Biochemist: The target is a bacterial DUF2505 family protein, or possibly one domain of it: MAQIRVRHEMECSEDTYWNKCVFNDEYNRKLYLEKLGFPRYNQIEMKDLGTSVTRKVDIDPPVAGLPGPVKKVIGDKLSYLEEGTFDKASKRYSFKVTPSTMADKTTVKGVLYTEALGENRCARIVEVEITVKVFMVGSLVEDKISGDLRSSYDAAAQFTNEFVKTH

The starting design is an 81-residue minibinder: DDDDDDEISEKFKKIASGLASEFSKLKKKVDKDDEEIKEIIKIIKELLKELKKLPANDKNYFYYLVAIAYLISKLESLAKQ

Modelled complex:
Amino acid sequence: MAQIRVRHEMECSEDTYWNKCVFNDEYNRKLYLEKLGFPRYNQIEMKDLGTSVTRKVDIDPPVAGLPGPVKKVIGDKLSYLEEGTFDKASKRYSFKVTPSTMADKTTVKGVLYTEALGENRCARIVEVEITVKVFMVGSLVEDKISGDLRSSYDAAAQFTNEFVKTH
Amino acid sequence: DDDDDDEISEKFKKIASGLASEFSKLKKKVDKDDEEIKEIIKIIKELLKELKKLPANDKNYFYYLVAIAYLISKLESLAKQ
């Protein structure tokens, strides 16, 4: 099991972050497709249930030039399904991620939440648990996923602050 | 930076050796006449052969290790049937 915790400060209110960024289609498409360079971002559904919002997203991370023998095992298209629930009262988004390969050996779950730092600033905290139960390489894969997540959340924080300046 | 690369490369080489060792043990325990098992063994052999051609700091070395380890886990499951 690997665990990560990252904290970034956003140059916007909590409500702006959630409503204009996290649950905003333009923000997410630009974040994933342009900032992160992912080939595909597909929001399958999003539902506002009053006290909560649920979301399912199918995402293809960048995978360049995997060797033919490796593709035979782990596929020529890597994707993952994110399923999350946002509790409006606590401003906490709980999620799990199911990868397209090795799903029977992989568990990724986390929480993303905010704390106000004044009228036009908030902290965004992400905590993720990663478990990969594959012979000899489980911790290696966990460390790789952890590093990629840290990099993506760093880039997302930078993008958020750029995005809110124009919106 | 060079020292960090050497440490990562040595870790990957140790994993590669362990995977090859486990594969050799599992081959003795499985039904080699089973078509699924024969295909898995063939693919593991191919992956190990390609891995030997790569320096341990190659960007694809990680993905070969993961693919081999995943197939070994599958082969182990089939050996228990």
């Amino acid at each position: 099991m690997a665990q990560i915790r990252v904290r970034h400060e956003m140059e916007c209110s909590e409500d702006t972050y959630w409503n204009k960024c996290v649950f905003n289609d333009e923000y997410n498409r630009k974040l994933y497709l342009e900032k992160l360079g992912f080939p595909r971002y597909n929001q399958i559904e999003m539902k506002d249930l009053g006290t909560s919002v649920t979301r399912k997203v199918d995402i293809d991370p960048p995978v360049a030039g995997l060797p033919g023998p490796v593709k035979k095992v782990i596929g020529d298209k890597l994707s993952y399904l994110e399923e999350g629930t946002f509790d409006k009262a606590s401003k906490r988004y709980s999620f799990k991620v199911t990868p397209s390969t090795m799903a029977d050996k992989t568990t990724v779950k986390g929480v993303l939440y905010t704390e106000a730092l004044g009228e036009n600033r908030c902290a965004r905290i992400v905590e993720v648990e990663i478990t990969v139960k594959v012979f000899m390489v489980g911790s290696l894969v966990e460390d790789k996923i952890s590093g990629d997540l840290r990099s993506s959340y760093d880039a997302a924080a930078q993008f958020t602050n750029e995005f809110v300046k124009t919106h | 930076d060079d020292d960090d690369d050497d440490e990562i490369s040595e870790k990957f080489k140790k994993i590669a050796s362990g995977l090859a060792s486990e594969f050799s043990k599992l081959k003795k325990k499985v039904d080699k006449d089973d078509e699924e098992i024969k295909e898995i063994i063939k693919i593991i052999k191919e992956l190990l052969k390609e891995l030997k051609k790569l320096p341990a700091n190659d960007k694809n070395y990680f993905y070969y290790l993961v693919a081999i380890a995943y197939l070994i886990s599958k082969l182990e499951s089939l050996a228990k049937q």

Where do they meet?

Structural biologist: The site is largely hydrophobic. One side is the target's Leu66 and Pro67, leading into a helix bearing Pro69, Val70 and Val73. The other includes its Met102, the loop around Phe135, and a helix bearing Val137, Leu140 and Val141. The binder's third helix supplies most of the contacts. All structures and binding effects here are computed, not measured.

Biochemist: Take the substitutions in the binder, each made on the running best. What does Val66 to Ile do?

Structural biologist: Val66 rests against the target's Met102 and Val141. Predicted binding is unchanged. Isoleucine also reaches target Val137, so there seems to be room for an extra carbon but little reward.

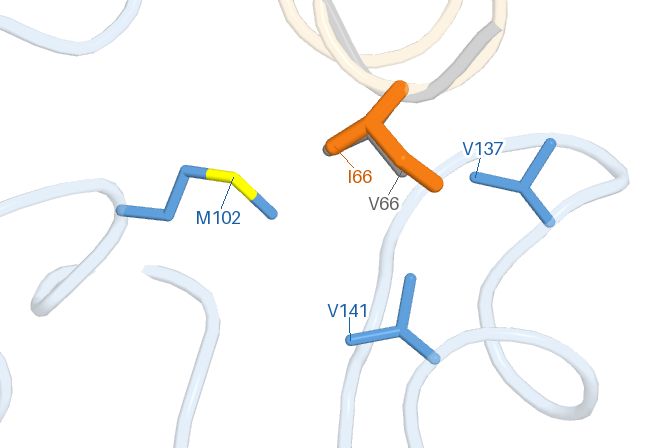
Val66 to Ile beside target Met102, Val137 and Val141, with the old side chain gray, the new one orange and target residues blue. These views use one predicted model apiece and draw its polar contacts as dashes; a bond that most other predictions lack is treated as absent in the text.

Biochemist: And Glu46 to Gln, in the second helix?

Structural biologist: Glu46 touches target Pro69 and forms a salt bridge with target Lys72. The variant ranks about the same. Glutamine keeps only the proline contact, suggesting the bridge is dispensable. Elsewhere, binder Ile72 meets target Phe135.

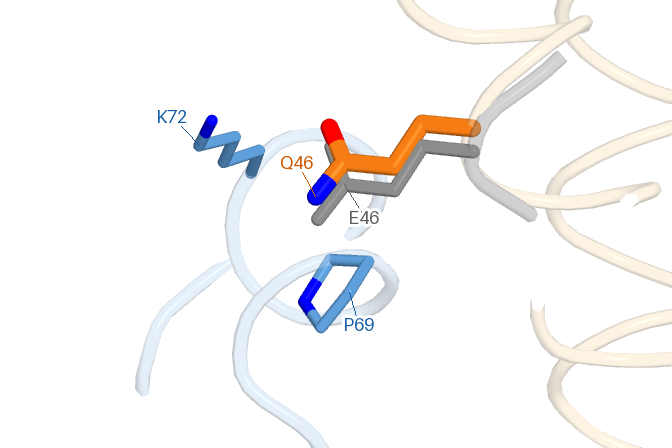
Glu46 to Gln with target Pro69 and Lys72.

Biochemist: What about Val66 to Ala together with Ala67 to Leu?

Structural biologist: Val66 contacts target Met102 and Val141, and Ala67 contacts target Val73. The pair comes out level in the prediction. Ala66 only grazes the target, while Leu67 spreads over its Val70, Val73 and Ile74, and neighboring contacts shift. Gains and losses may cancel.

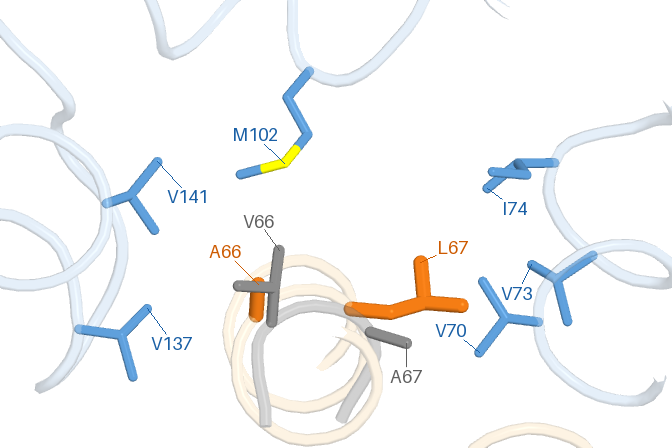
Val66 to Ala and Ala67 to Leu among target Val70, Val73, Ile74, Met102, Val137 and Val141.

Biochemist: Does Glu39 to Lys matter?

Structural biologist: Glu39, in the second helix, has no lasting contact with the target. Reversing its charge leaves predicted binding as it was, probably because lysine makes none either. Binder Ile72 again picks up target Phe135.

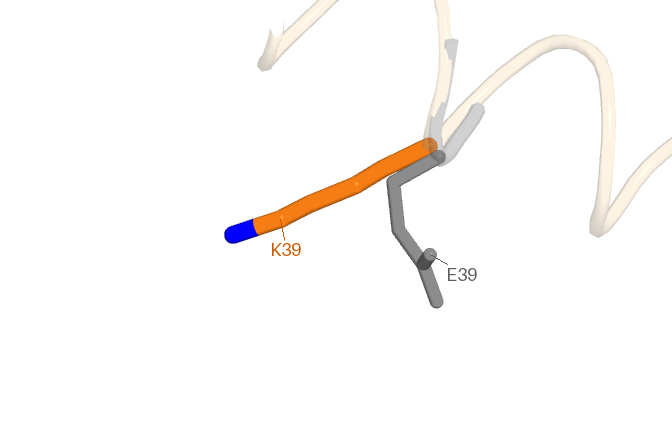
Glu39 to Lys, with no target residue near enough to draw.

Biochemist: What happens with Ala69 to Gly?

Structural biologist: Ala69, in the third helix, sits against target Val137. The substitution is predicted to boost binding greatly, and this variant becomes the running best. Glycine only brushes target Val134, Phe135 and Val137. Removing the methyl may let the helix settle closer to that loop, outweighing glycine's usual cost to helix stability. Binder Ile72 contacts target Phe135, but it did so in variants that gained nothing, so the contacts alone don't explain the jump.

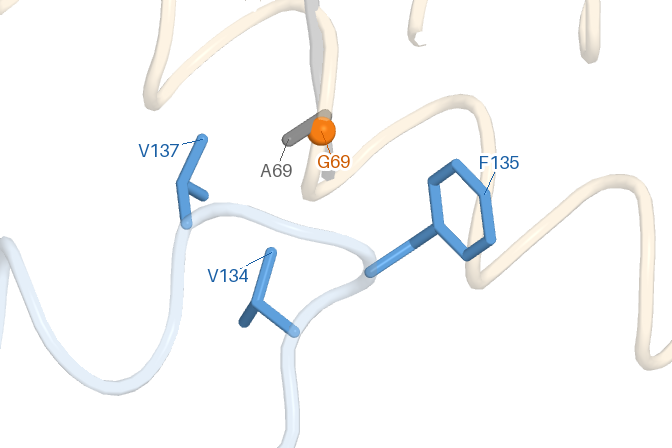
Ala69 to Gly beside target Val134, Phe135 and Val137.

Biochemist: With Gly69 carried forward, how does Glu76 to Val fare?

Structural biologist: Glu76, further along that helix, just skims target Phe135. The variant ranks no better or worse. Valine makes no stable contact, perhaps being too short to reach the ring.

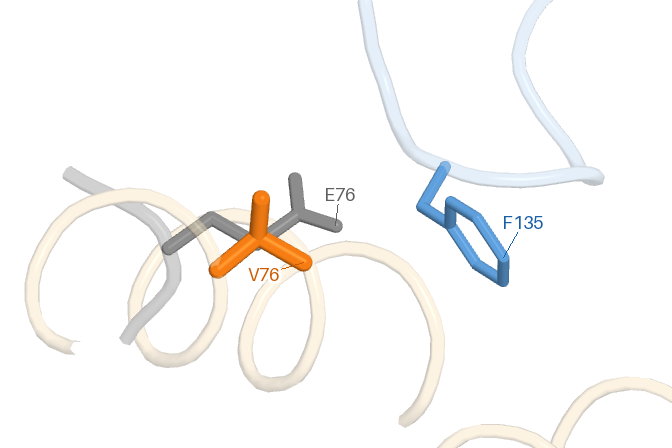
Glu76 to Val near target Phe135.

Biochemist: And Asn60 to Phe with Ser73 to Phe?

Structural biologist: At the start of the third helix, Asn60 touches target Pro67, while further along Ser73 hydrogen-bonds to the backbone of target Phe135. This variant is a poorer predicted binder. Phe60 covers target Gly65, Leu66 and Pro67. Phe73 meets target Lys105 but cannot make the hydrogen bond, and binder Tyr70 loses both its hydrogen bond to target Asp104 and its contact with that lysine. I suspect the bulk at 73, though this pair alone cannot establish it.

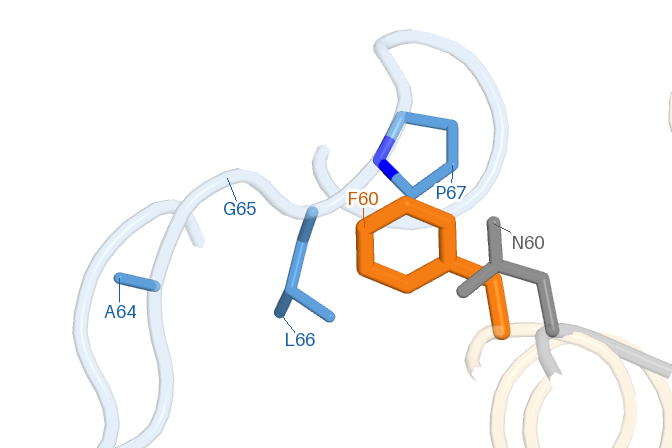
Asn60 to Phe beside target Ala64, Gly65, Leu66 and Pro67.

Biochemist: What does Tyr64 to Phe show?

Structural biologist: Tyr64 lies against target Pro67 and Val70. Predicted binding holds steady. Phenylalanine keeps both contacts, so the ring appears sufficient without the hydroxyl.

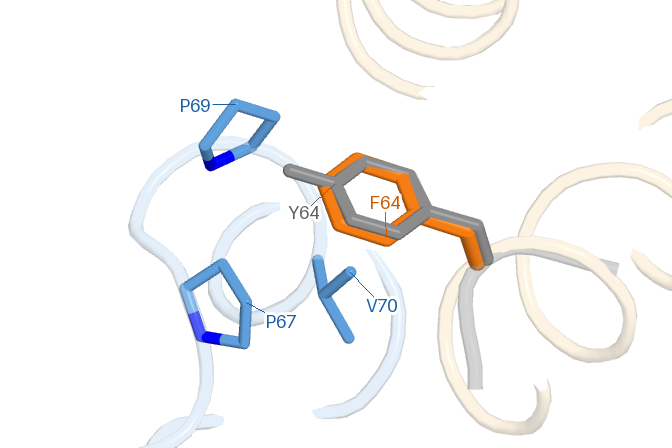
Tyr64 to Phe with target Pro67, Pro69 and Val70.

Biochemist: How about Glu22 to Ser, in the first helix?

Structural biologist: Glu22 leans on target Phe135. The prediction hardly moves. Serine still touches the phenylalanine, and binder Glu76 now does too, so neither length nor charge seems essential at 22.

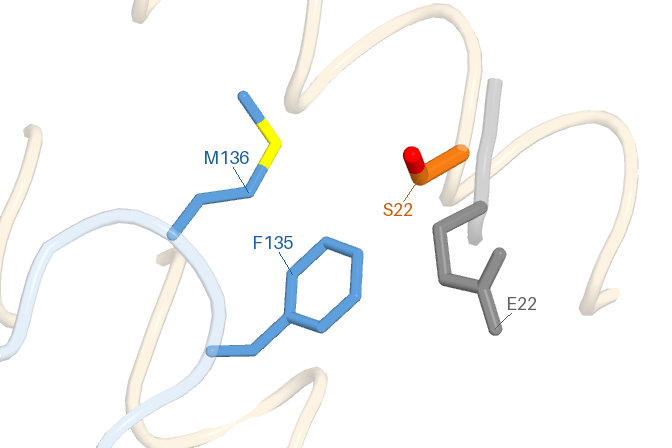
Glu22 to Ser near target Phe135 and Met136.

Biochemist: And Leu47 to Thr combined with Phe62 to His?

Structural biologist: Leu47 covers target Pro69 and Val70, and Phe62 lies against target Leu140, Val141 and Lys144. Together the substitutions are predicted to diminish binding. Thr47 retains only the proline, and His62 has no persistent contact. Smaller, more polar side chains probably cover these hydrophobic patches poorly, but I cannot divide the loss between them.

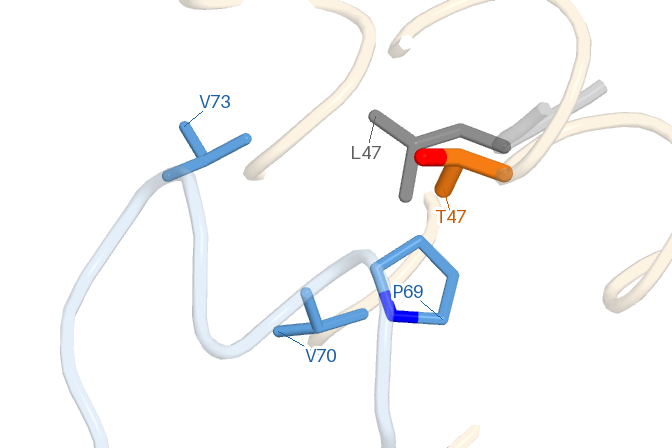
Leu47 to Thr beside target Pro69, Val70 and Val73.

Biochemist: What of Asp34 to Asn with Asn60 to Lys?

Structural biologist: Asp34 is in a loop that doesn't engage the target, and Asn60 touches target Pro67. The variant ties with the running best in the prediction. Asn34 stays free and Lys60 keeps the proline contact, so both positions seem permissive.

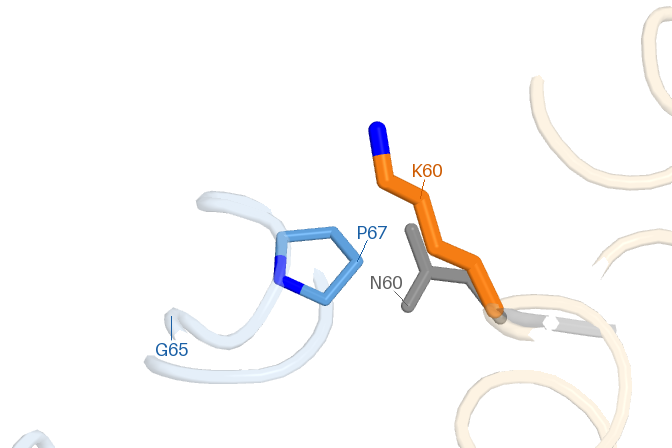
Asn60 to Lys near target Gly65 and Pro67.

Biochemist: And Asn60 to Phe by itself?

Structural biologist: Again the asparagine starts against target Pro67. Predicted binding is unchanged, although the ring extends over target Gly65 and Leu66 as well. That points to Phe73 as the likely liability in the earlier pair.

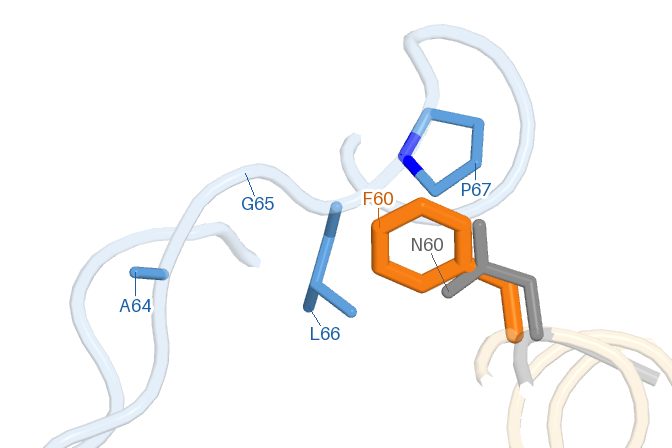
Asn60 to Phe with target Ala64, Gly65, Leu66 and Pro67.

Biochemist: What comes of Leu71 to Ala plus Glu76 to Gln?

Structural biologist: Leu71, in the third helix, contacts target Val73, and Glu76 skims target Phe135. The variant comes out ahead in the prediction and becomes the running best. Ala71 nearly lets go of the valine, Gln76 settles against the phenylalanine, and binder Ala67 gains target Val70. Less bulk may ease the helix into place, and a long, neutral amide may suit the ring better than a carboxylate. Neither substitution appears alone, so the credit stays with the pair.

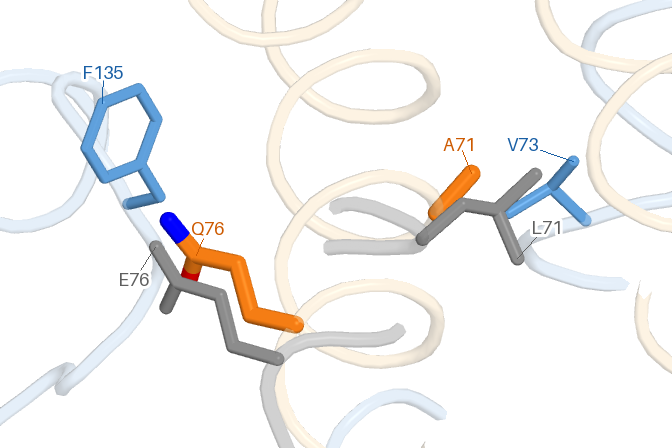
Leu71 to Ala and Glu76 to Gln with target Val73 and Phe135.

Biochemist: Keeping Gly69, Ala71 and Gln76, what do Asp4 to Glu and Lys59 to Tyr do?

Structural biologist: Neither Asp4, near the N-terminus, nor Lys59, in a loop, holds on to the target. The ranking is about the same. Glu4 remains unengaged and Tyr59 only grazes target Ala64, presumably too lightly to matter.

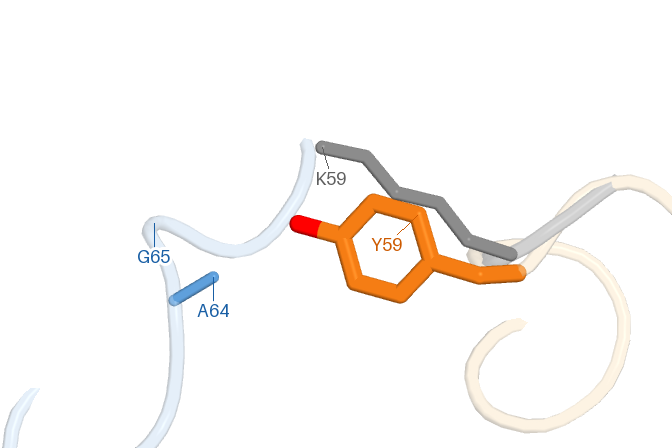
Lys59 to Tyr near target Ala64 and Gly65.

Biochemist: And Ser73 to Thr?

Structural biologist: Ser73 makes that hydrogen bond to the backbone of target Phe135. This is an equally good predicted binder. Threonine preserves the bond and also touches target Lys105. Since Phe73 touched the lysine too, the small hydroxyl-bearing side chain is probably what counts.

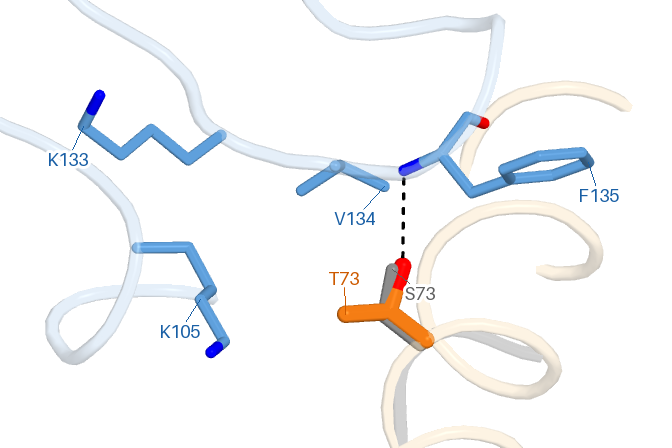
Ser73 to Thr among target Lys105, Lys133, Val134 and Phe135.

Biochemist: How does Glu50 to Gln do?

Structural biologist: Glu50, in the second helix, lightly touches target Pro69. There is no clear change in predicted binding. Glutamine's contact is just as faint, and the salt bridge from binder Glu46 to target Lys72 disappears, again at no apparent cost.

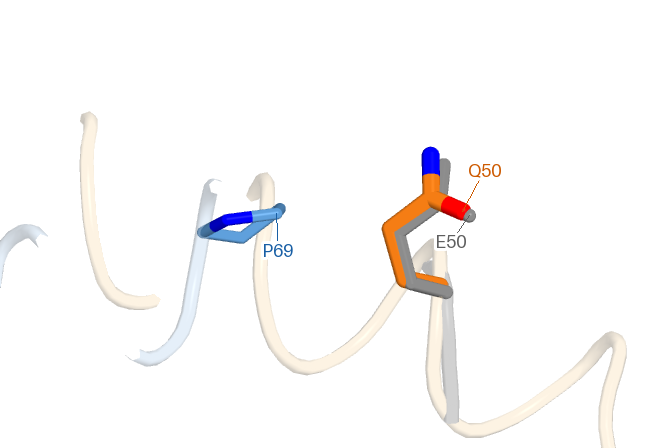
Glu50 to Gln beside target Pro69.

Biochemist: What about the binder's Ile72 to Phe?

Structural biologist: Ile72 now rests on target Phe135. The variant ranks level with the running best. The new ring keeps that contact, and binder Phe62 regains target Val141, but an aromatic seems to offer nothing over isoleucine.

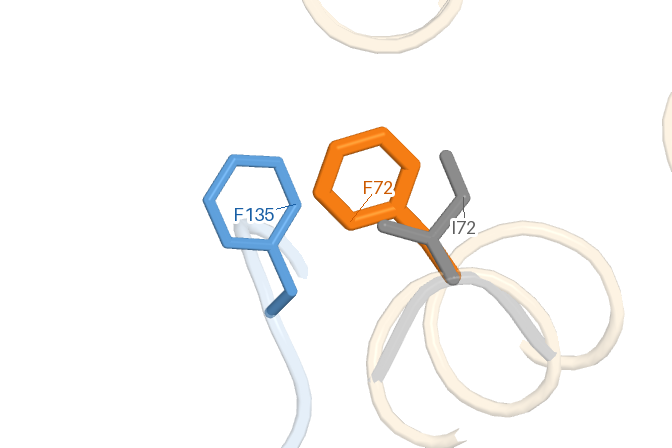
Ile72 to Phe against target Phe135.

Biochemist: And Asn60 to Phe on the current running best?

Structural biologist: Asn60 still touches target Pro67. Predicted binding again stays put. The ring spans target Gly65, Leu66 and Pro67, and binder Phe62 meets target Val141, yet covering more of this loop apparently adds little.

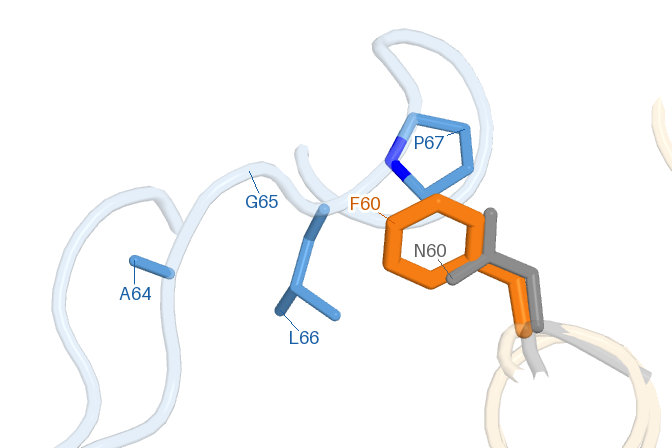
Asn60 to Phe alongside target Ala64, Gly65, Leu66 and Pro67.

Biochemist: Which design is best overall?

Structural biologist: The one carrying Ala69 to Gly, Leu71 to Ala and Glu76 to Gln. It ranks far better than the start, and its interface is predicted with confidence: DDDDDDEISEKFKKIASGLASEFSKLKKKVDKDDEEIKEIIKIIKELLKELKKLPANDKNYFYYLVAIGYAISKLQSLAKQ

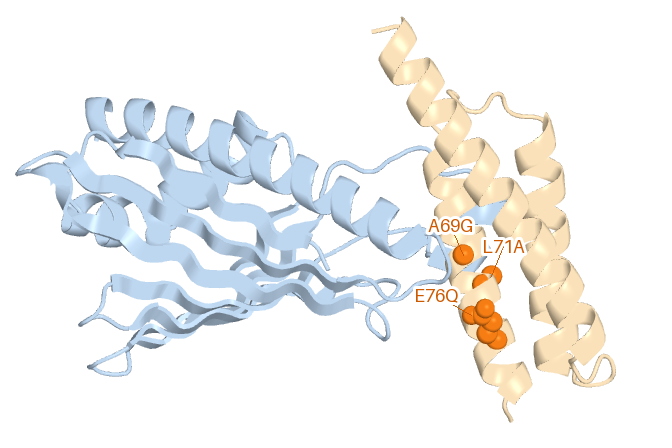
The final complex, with the target pale blue, the binder pale orange and side chains that differ from the start as orange spheres.

Biochemist: So what does this target want from a binder?

Structural biologist: The predictions favor a third helix with little bulk in selected places: glycine at 69 above all, then alanine at 71 paired with glutamine at 76. They favor serine or threonine at 73, bonding to the backbone of target Phe135, whose side chain is flanked by binder Leu19, Glu22, Ile72 and Gln76. Binder Tyr70, never varied, bonds to target Asp104 and contacts the target's Val73, Met102, Lys105 and Val134.

The hydrophobic contacts come from binder Leu47 and an aromatic at 64 on target Val70, binder Phe12 and Phe62 on target Leu140, binder Tyr63 on target Leu66, and valine or isoleucine at 66 on target Met102 and Val141. Binder positions 22, 46, 50 and 60 tolerate the changes tried, without reward. The predictions argue against making 47 and 62 smaller and more polar together, and probably against a bulky ring at 73.